User: The target is a contractile injection system protein of the VgrG/Pvc8 family, from Pseudomonadota, and the binder is an 84-residue minibinder. What is this target, and which part of it does the binder cover?
Target sequence: MTHQSNLSYRFEPLASQDPFEVVSFTLDEALSTPFRLVLELVSYEDNVDFAHLLDKPALFTILRGQRPMRYVHGLISAFSQGDTGNCRTRYQAVVEPKLARAGLRSNWRIFQQQS
Starting binder sequence: SQEEKEDAILKLLLMGQGRVKNFVDLDDGSQEAELVVRIPKDASPEERAEYEAQLEEMRRVFGEPVKIEDKKDSVEFTFYYSNN

Backbone model:
Amino acid sequence: MTHQSNLSYRFEPLASQDPFEVVSFTLDEALSTPFRLVLELVSYEDNVDFAHLLDKPALFTILRGQRPMRYVHGLISAFSQGDTGNCRTRYQAVVEPKLARAGLRSNWRIFQQQS
Amino acid sequence: SQEEKEDAILKLLLMGQGRVKNFVDLDDGSQEAELVVRIPKDASPEERAEYEAQLEEMRRVFGEPVKIEDKKDSVEFTFYYSNN
Repeated sequence: MTHQSNLSYRFEPLASQDPFEVVSFTLDEALSTPFRLVLELVSYEDNVDFAHLLDKPALFTILRGQRPMRYVHGLISAFSQGDTGNCRTRYQAVVEPKLARAGLRSNWRIFQQQS
Repeated sequence: SQEEKEDAILKLLLMGQGRVKNFVDLDDGSQEAELVVRIPKDASPEERAEYEAQLEEMRRVFGEPVKIEDKKDSVEFTFYYSNN
């Protein structure tokens, strides 16, 4: 017996108007490491332009009812197209923080100078 | 209750020290996920008390963890969520 859930989520590429529906997500966070958001998506669009998605901003929202409860904002660091079935195509996206990508490169160089 | 489950999931997401894994809407309209509470081994007494309180709430809402992993720098407690 399924109880009514008020939790929902929405994924919005900010440099594209492609409509995606979120099938599932994994959000991994720690205070000492950048977050990583992995999304399984579906869309009726099978002609998605990856140039408008890769390394572009995106917003992931977790809602309770109609009320946004958490925003996760970052860059799409990976995007892939999967199987098409029943007029829907599956996609996978990885979203990571913009500052963490740039900061990772800078931090490694800075720490290499210490000693 | 479902309301308590939702409260606990949202609290986990706001603490920034865990993982919501494979949170999925299934074809029958149900939801499920794995909810991971990560407790750093070097946590201060105040942080440890907060994490222990969260674990107790998770046990009350979701039952006993389905997996406990003792990692180098942390201990991870995995709970199962379903709205069935």

Advisor: VgrG proteins form the spike at the tip of the type VI secretion machine, and this sequence may be a single domain of one. The site is mostly strand. Its core is the target's stretch from E21 to E29, flanked by S5 to Y9 near the start of the chain and by I62, R64, M69 and R70. Greasy and aromatic residues (L7, Y9, F25, L27, I62, M69) sit among charged ones: acidic D28 and E29, basic R64 and R70.

The starting binder uses two main elements. Its first strand, around G18 to D25, pairs backbone to backbone with the target's V23 to E29. Its first helix lies over the target's L7, I62 and R64. All of this is computed: the structures are models, and every change in binding is a prediction from them, not a measurement.

User: Start with E3P, L13A and Y81M together. E3 and L13 are on the binder's first helix, and Y81 is on its last strand. What happens?

Advisor: Predicted affinity decreases, so the starting design remains the running best. L13 packs on the target's I62, and alanine loses that packing while its backbone still hydrogen-bonds to R70. P3 keeps the backbone hydrogen bond to R64 that E3 has. Y81 only grazes the target's S5, and M81 has no lasting contact. The shorter side chain at 13 probably fills the greasy patch less well, but three substitutions arrive together and this design cannot separate them.

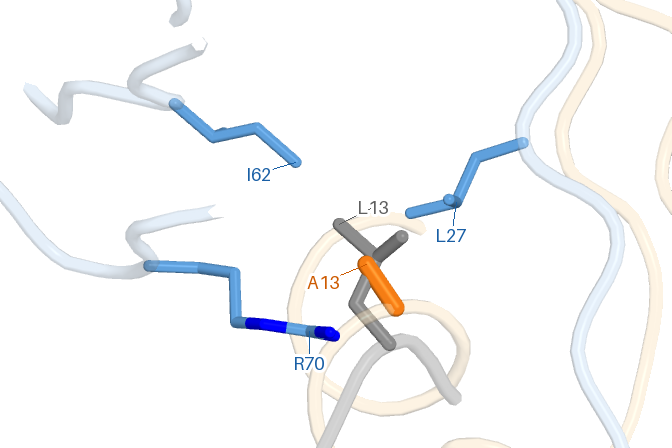
Close-up of L13A near the target's L27, I62 and R70, with the old side chain in gray, the new one in orange and the target's residues in blue. Here and below, any dashes link polar atoms that lie close in one sampled model; the discussion ignores those that don't recur across predictions.

User: Next, L14Q alone, one position along the same helix. Does swapping a greasy side chain for a polar one matter there?

Advisor: The modelled interaction is essentially unchanged, and L14 stays in the running best. L14 makes only slight contact with the target's M69, and Q14 makes none that lasts. With so little resting on this side chain, its polarity probably has little to act on.

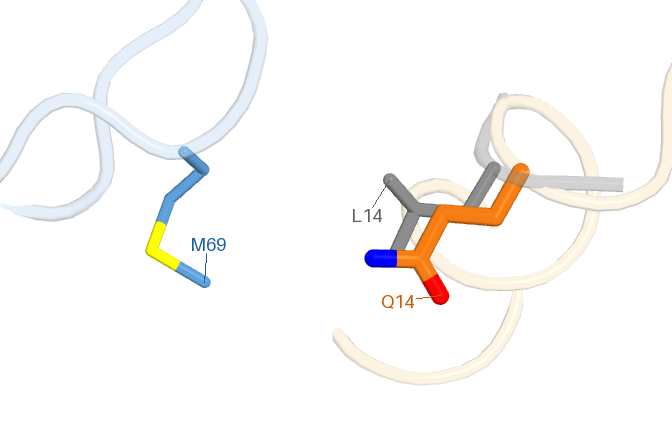
Close-up of L14Q beside the target's M69.

User: What about I9Q, L14F and R19N in one design? I9 is on the helix, and R19 is on the first strand.

Advisor: The modelled interaction gets much weaker, and none of the three is kept. I9 packs on the target's L7. Q9 still does, and adds a hydrogen bond to Y9. R19 packs on T26 and D28 and forms a salt bridge with D28, whereas N19 has only light contacts there and no salt bridge. F14 stays at the margin, near M69 and R70. Polar glutamine is probably a poorer partner for greasy L7 than isoleucine, but the design doesn't show how much of the loss belongs to each substitution.

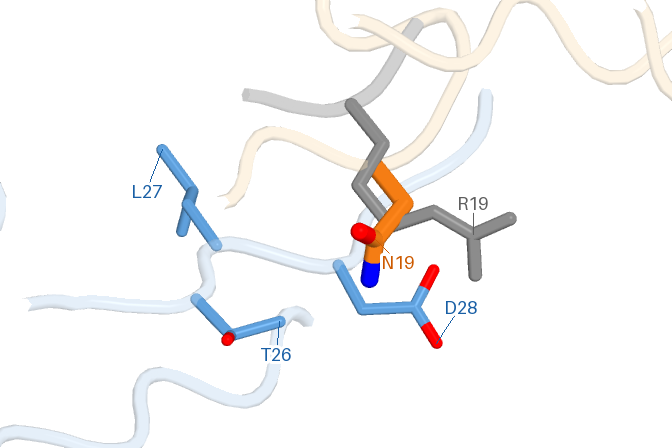
Close-up of R19N beside the target's T26, L27 and D28.

User: Now E6Q alone. E6 is on the helix, facing the start of the target chain. Does removing its charge change anything?

Advisor: Yes, predicted affinity decreases, and E6 stays. In the running best, E6 forms a salt bridge with the target's R64, hydrogen-bonds to the backbone of N6, and packs on N6 and L7. Q6 has a plain hydrogen bond to R64, switches its backbone partner to S5, and keeps only the packing on L7. Losing the opposite charge next to R64 is a likely reason, though neighbours shift too: the binder's L10 no longer packs on R64, nor L13 on I62.

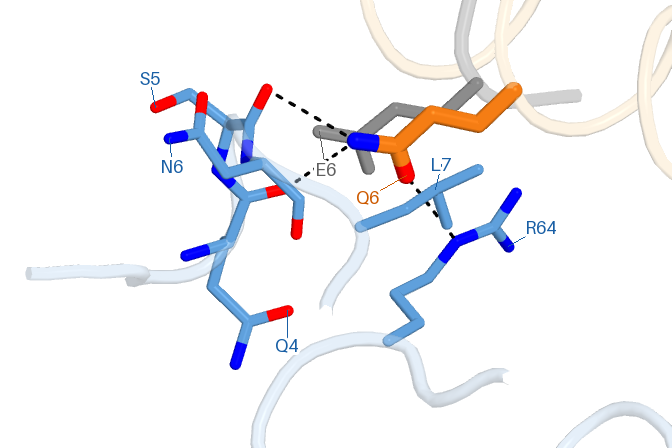
Close-up of E6Q with the target's Q4, S5, N6, L7 and R64.

User: Then Q17H, in the loop just before the first strand?

Advisor: That one makes no real difference to predicted affinity, so Q17 is retained. Q17 packs on the target's L31, while H17 lies lightly against E29 and A30 instead. One modest loop contact replaces another, which may be why the prediction hardly moves.

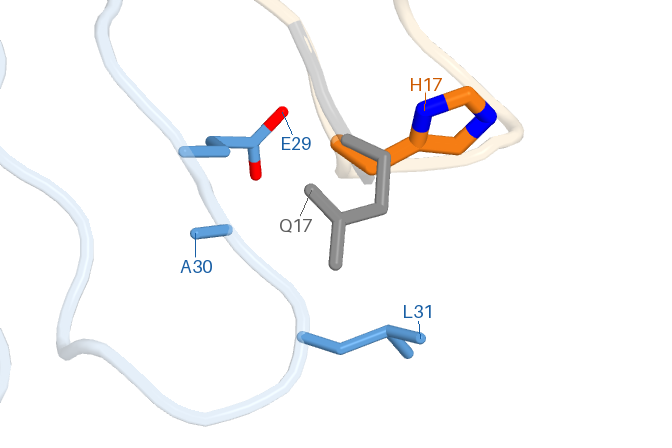
Close-up of Q17H near the target's E29, A30 and L31.

User: Q31F puts an aromatic ring on the binder's second strand, where a polar side chain touches the target. How does it fare?

Advisor: Predicted affinity increases, and Q31F is carried forward into a new running best. The contacts don't readily explain it. Q31 hydrogen-bonds to the target's S5 and to the backbone of L7, and F31 has no lasting contact with the target at all. The E6 salt bridge with R64 goes as well, along with E3's backbone hydrogen bond to R64. On the other side, the binder's L13 now packs on F25, and N22 packs on Y9 and hydrogen-bonds to it. The gain may come through these rearrangements, but that is only an inference.

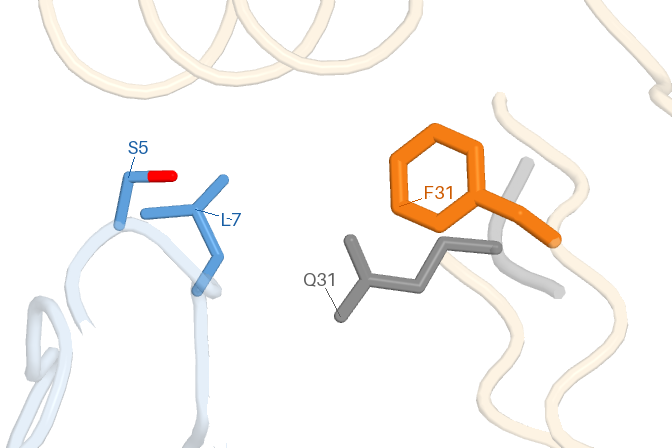
Close-up of Q31F near the target's S5 and L7.

User: On that running best, try E3I, E6L and R19E together: two greasy residues on the helix and a reversed charge on the strand.

Advisor: The modelled interaction becomes far weaker, and all three are dropped. The model does not place this complex reliably, so its new contacts can't be read. Beforehand, E3 sits lightly by the target's R64, E6 packs on L7, and R19 forms a salt bridge with D28. An acid at 19 would face acidic D28, and that repulsion is a plausible contributor, but the substitutions are not tested apart.

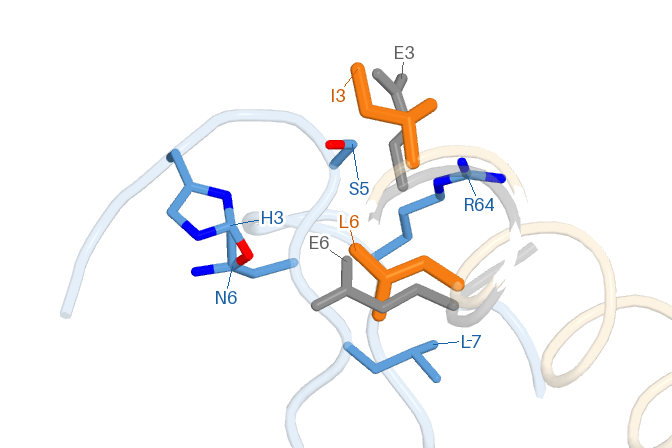
E3I and E6L laid onto the earlier design's pose, near the target's H3, S5, N6, L7 and R64.

User: F23L trims an aromatic side chain on the first strand. What does that do?

Advisor: Predicted affinity holds steady, and F23 remains. Both F23 and L23 pack on the target's S24. A small residue like serine probably offers little that only an aromatic ring could use, so a different greasy side chain serves about as well.

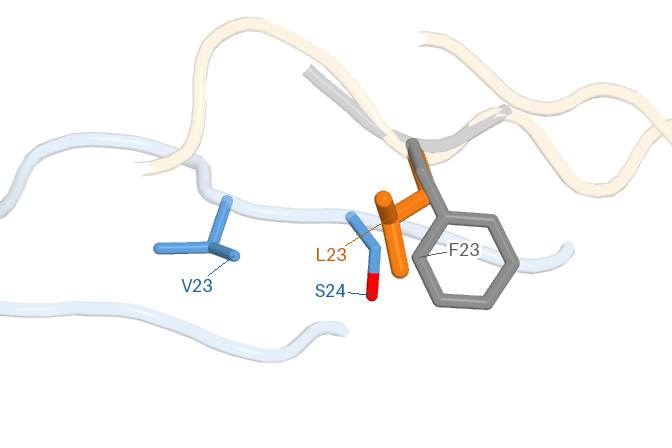
Close-up of F23L beside the target's V23 and S24.

User: How about E3A, D7E and R19S in a single design?

Advisor: The prediction stays about level, and the running best is unaltered. E7 keeps the salt bridge that D7 forms with the target's R64, as expected when one acid replaces another. A3 swaps a faint contact with R64 for one with S5. S19 still packs on D28 but gives up the salt bridge and the packing on T26. The binder's L13 also gains packing on Y9, which might offset some of that. So the R19 salt bridge can go, at least in this combination, without a clear predicted cost.

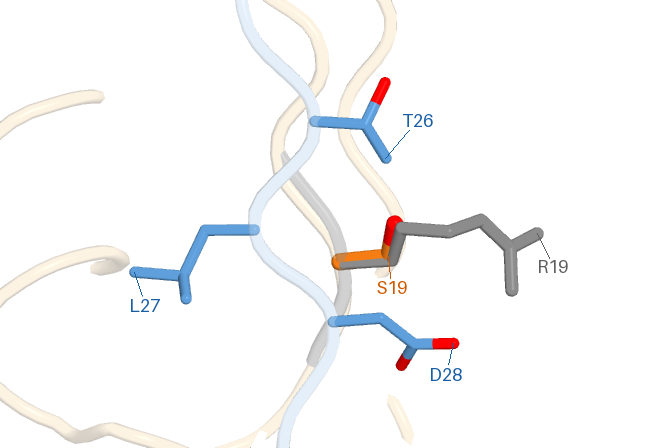
Close-up of R19S beside the target's T26, L27 and D28.

User: Back to position 6, with E6D alone. Is a shorter acid any different?

Advisor: Not noticeably: the modelled interaction is as strong as before, and E6 is kept. In this running best, E6 only packs on the target's L7. D6 does that too, and adds packing on S5 with hydrogen bonds to S5 and to the backbone of N6. Meanwhile the binder's L10 loses its packing on R64 and L13 its packing on F25. The new polar contacts and the lost greasy ones may roughly cancel.

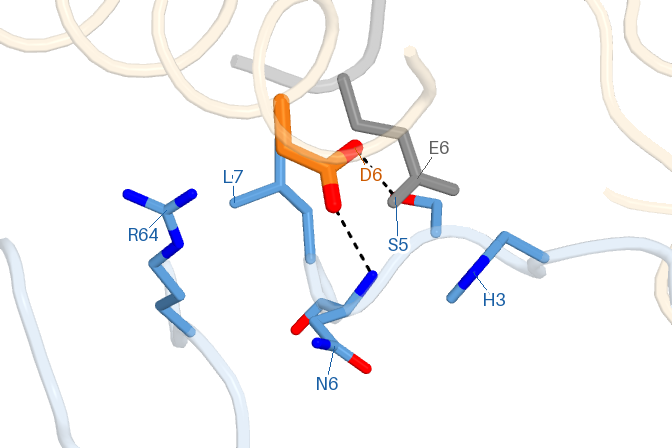
Close-up of E6D with the target's H3, S5, N6, L7 and R64.

User: And E6D again, now with A8V on the helix and E56A on the second helix?

Advisor: Again there is no meaningful shift in predicted affinity, and none of these is adopted. D6 makes the same new contacts as it does alone, and L10 and L13 lose the same packing. Positions 8 and 56 have no steady contact with the target before or after, which probably explains why changing them adds so little.

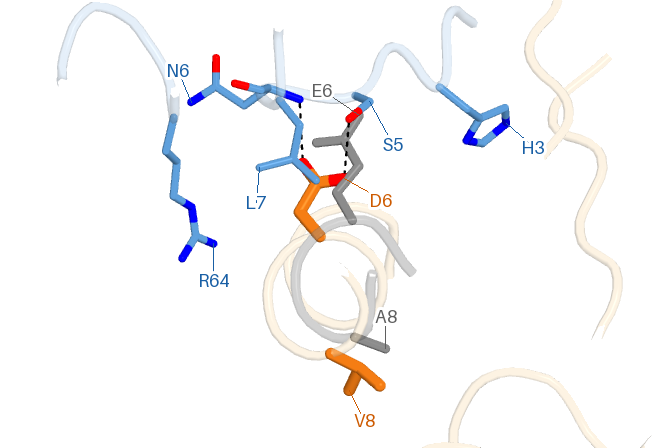
Close-up of E6D and A8V with the target's H3, S5, N6, L7 and R64.

User: Next come E6Y, V20E and E47D. V20 is in the middle of the first strand, and E47 is on the second helix.

Advisor: Predicted affinity drops sharply, and the running best stands. V20 packs on the target's F25 and pairs backbone to backbone with L27. E20 keeps the pairing but loses the packing. Y6 actually spreads over S5, N6 and L7, while position 47 goes from a light touch on L31 to nothing steady. A charged side chain is probably a poor neighbour for aromatic F25, though the design does not isolate V20E as the cause.

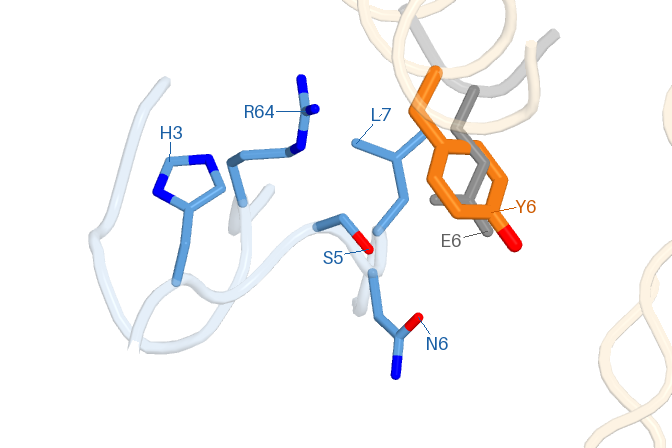
Close-up of E6Y with the target's H3, S5, N6, L7 and R64.

User: N22Q lengthens a polar side chain on the first strand. What does the extra reach bring?

Advisor: Nothing clear: the modelled interaction is about as strong as before, so N22 stays for now. Q22 repeats what N22 does, hydrogen-bonding to the target's Y9, packing on Y9 and F25, and pairing through its backbone with F25. The binder's L13 also picks up packing on Y9. Since the two side chains share the same polar chemistry, a near-equal result is reasonable.

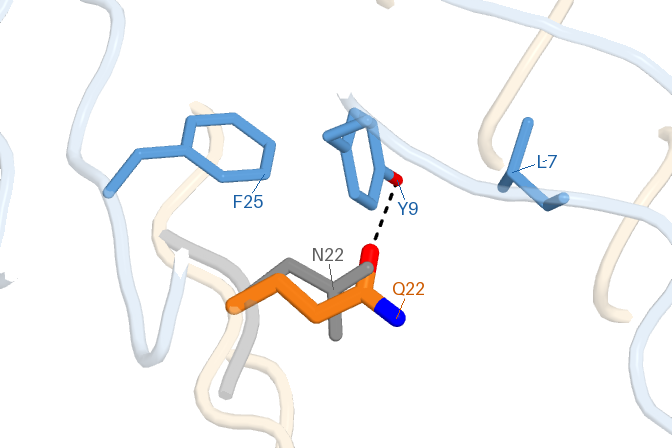
Close-up of N22Q with the target's L7, Y9 and F25.

User: R38F removes a positive charge from the second strand. Does the target miss it?

Advisor: It seems to, because predicted affinity decreases and R38 is retained. R38 forms a salt bridge with the target's D28, and its side chain hydrogen-bonds to the backbone of E29. F38 merely skims D28, E29 and A30. Phenylalanine has no charge to offer an acidic corner, and as the only substitution here, it points to R38 itself.

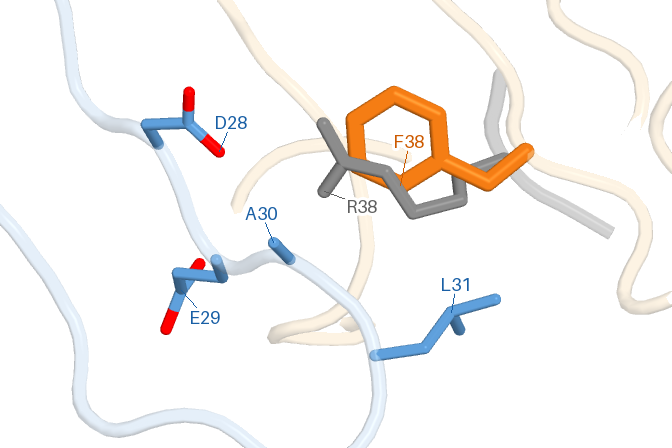
Close-up of R38F with the target's D28, E29, A30 and L31.

User: K21L also removes a positive charge, this time on the first strand.

Advisor: Here predicted affinity stays where it is, and K21 is left in place. K21 packs on the target's T26 but forms no salt bridge. L21 rests lightly against F25 and T26. The lysine's charge has no partner among the modelled contacts, so losing it probably costs little.

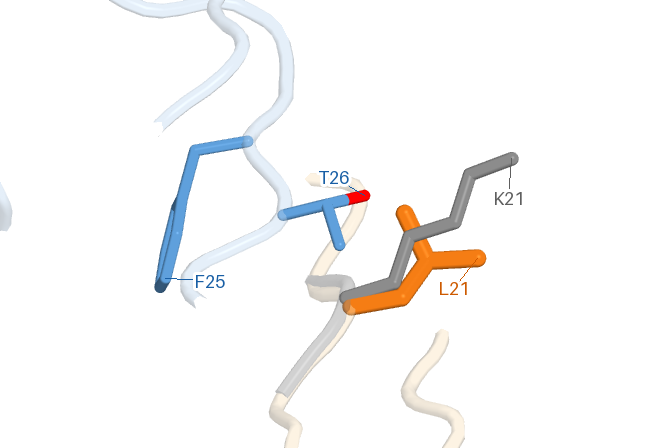
Close-up of K21L beside the target's F25 and T26.

User: L13V makes a small trim on the helix, from one greasy side chain to another. Is it tolerated?

Advisor: No, the modelled interaction gets much weaker, and L13 is kept. L13 packs on the target's F25 and I62, and its backbone hydrogen-bonds to R70. V13 keeps that hydrogen bond and the packing on I62, and gains packing on R70, but loses F25. The smaller valine probably fills the space by F25 less well. This is a lone substitution, so the predicted loss follows from position 13.

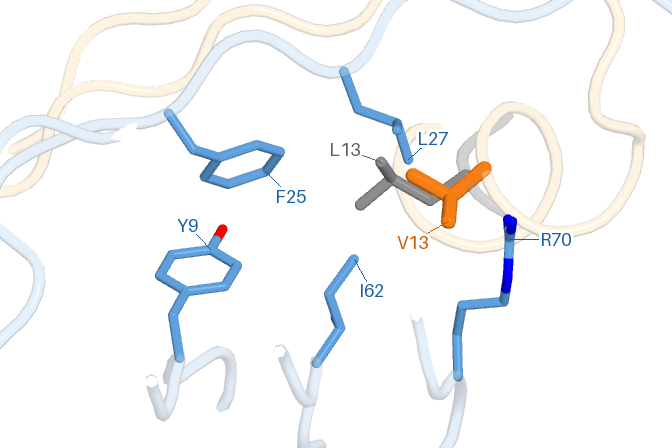
Close-up of L13V with the target's Y9, F25, L27, I62 and R70.

User: Then E6N, N22Q and V24I together, one on the helix and two on the first strand.

Advisor: Predicted affinity increases, and all three join Q31F in the new running best. The contacts barely change. N6 on the binder still packs on the target's L7, Q22 does what N22 does, and I24 keeps its packing on Y9 and its backbone pairing with V23. L13 gains packing on Y9, but it does so with N22Q alone, where the prediction is flat. The contacts therefore leave the gain unexplained, and it belongs to the combination.

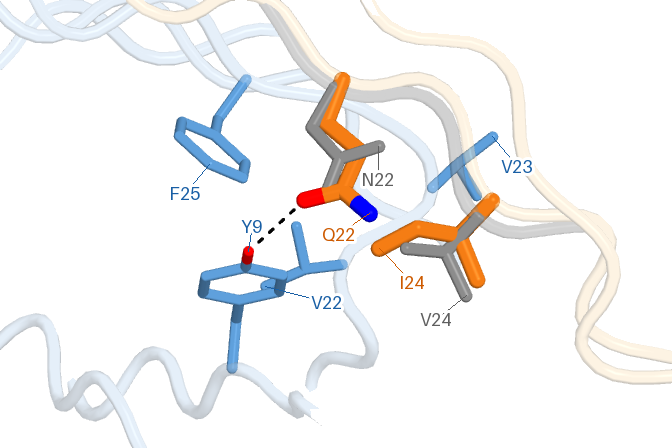
Close-up of N22Q and V24I with the target's Y9, V22, V23 and F25.

User: And G18N, at the start of the first strand?

Advisor: The modelled interaction neither strengthens nor weakens appreciably, and G18 remains. Both G18 and N18 pair backbone to backbone with the target's E29. The added side chain makes no new lasting contact, which fits a flat result.

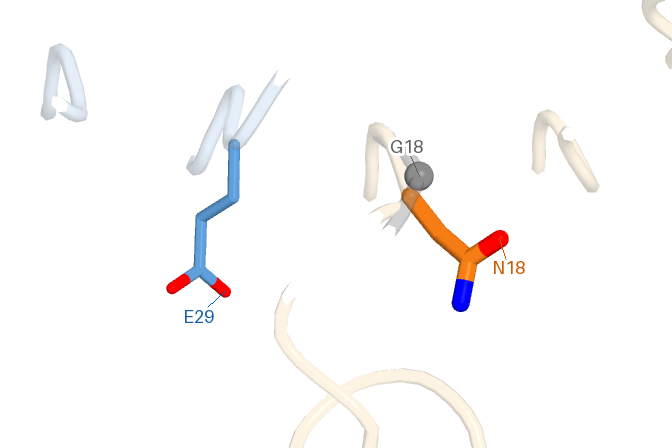
Close-up of G18N beside the target's E29.

User: Which design is best overall, then?

Advisor: It is the running best that carries Q31F, E6N, N22Q and V24I. Its predicted affinity is far higher than the starting design's, and its modelled interface is a confident one. Whether it binds in reality is unknown.
Final binder sequence: SQEEKNDAILKLLLMGQGRVKQFIDLDDGSFEAELVVRIPKDASPEERAEYEAQLEEMRRVFGEPVKIEDKKDSVEFTFYYSNN

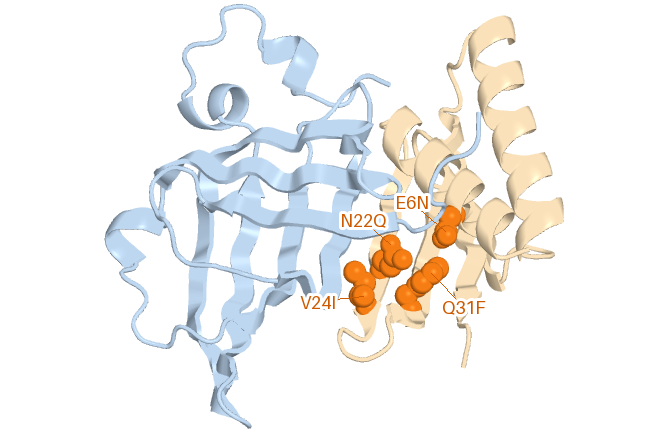
The whole final complex, with the target in pale blue, the binder in pale orange and the side chains that differ from the start shown as orange spheres.

User: So what does this target want from a binder?

Advisor: The predictions favor a strand that pairs with the target's V23 to E29, and a helix that sets greasy side chains against its L7, Y9, F25 and I62.

Position 13 gives the clearest lesson. It wants leucine: valine alone is much worse, and alanine is in a design that also loses. Position 38 wants arginine, to meet the target's D28 and the backbone of E29.

Other preferences are less certain. Keeping position 20 greasy against F25, and position 9 greasy against L7, looks sensible, but glutamate at 20 and glutamine at 9 are each tried only alongside other substitutions. Position 7 suits an acid facing R64, and either aspartate or glutamate keeps that salt bridge. At 19, arginine pairs with D28, yet serine is tolerated in one combination. Asparagine and glutamate there appear only in designs that lose heavily, so an acid facing D28 is best avoided.

Position 6 depends on its surroundings. Glutamine costs affinity in the starting design, aspartate is neutral after Q31F, and asparagine is part of a favorable set. Position 22 accepts asparagine or glutamine, both of which reach Y9. Phenylalanine at 31 helps without touching the target steadily, a reminder that contacts alone don't explain every gain. Positions 14, 17, 18, 21 and 23 each tolerate the one substitution tried there alone, so they offer room for change but little predicted gain so far.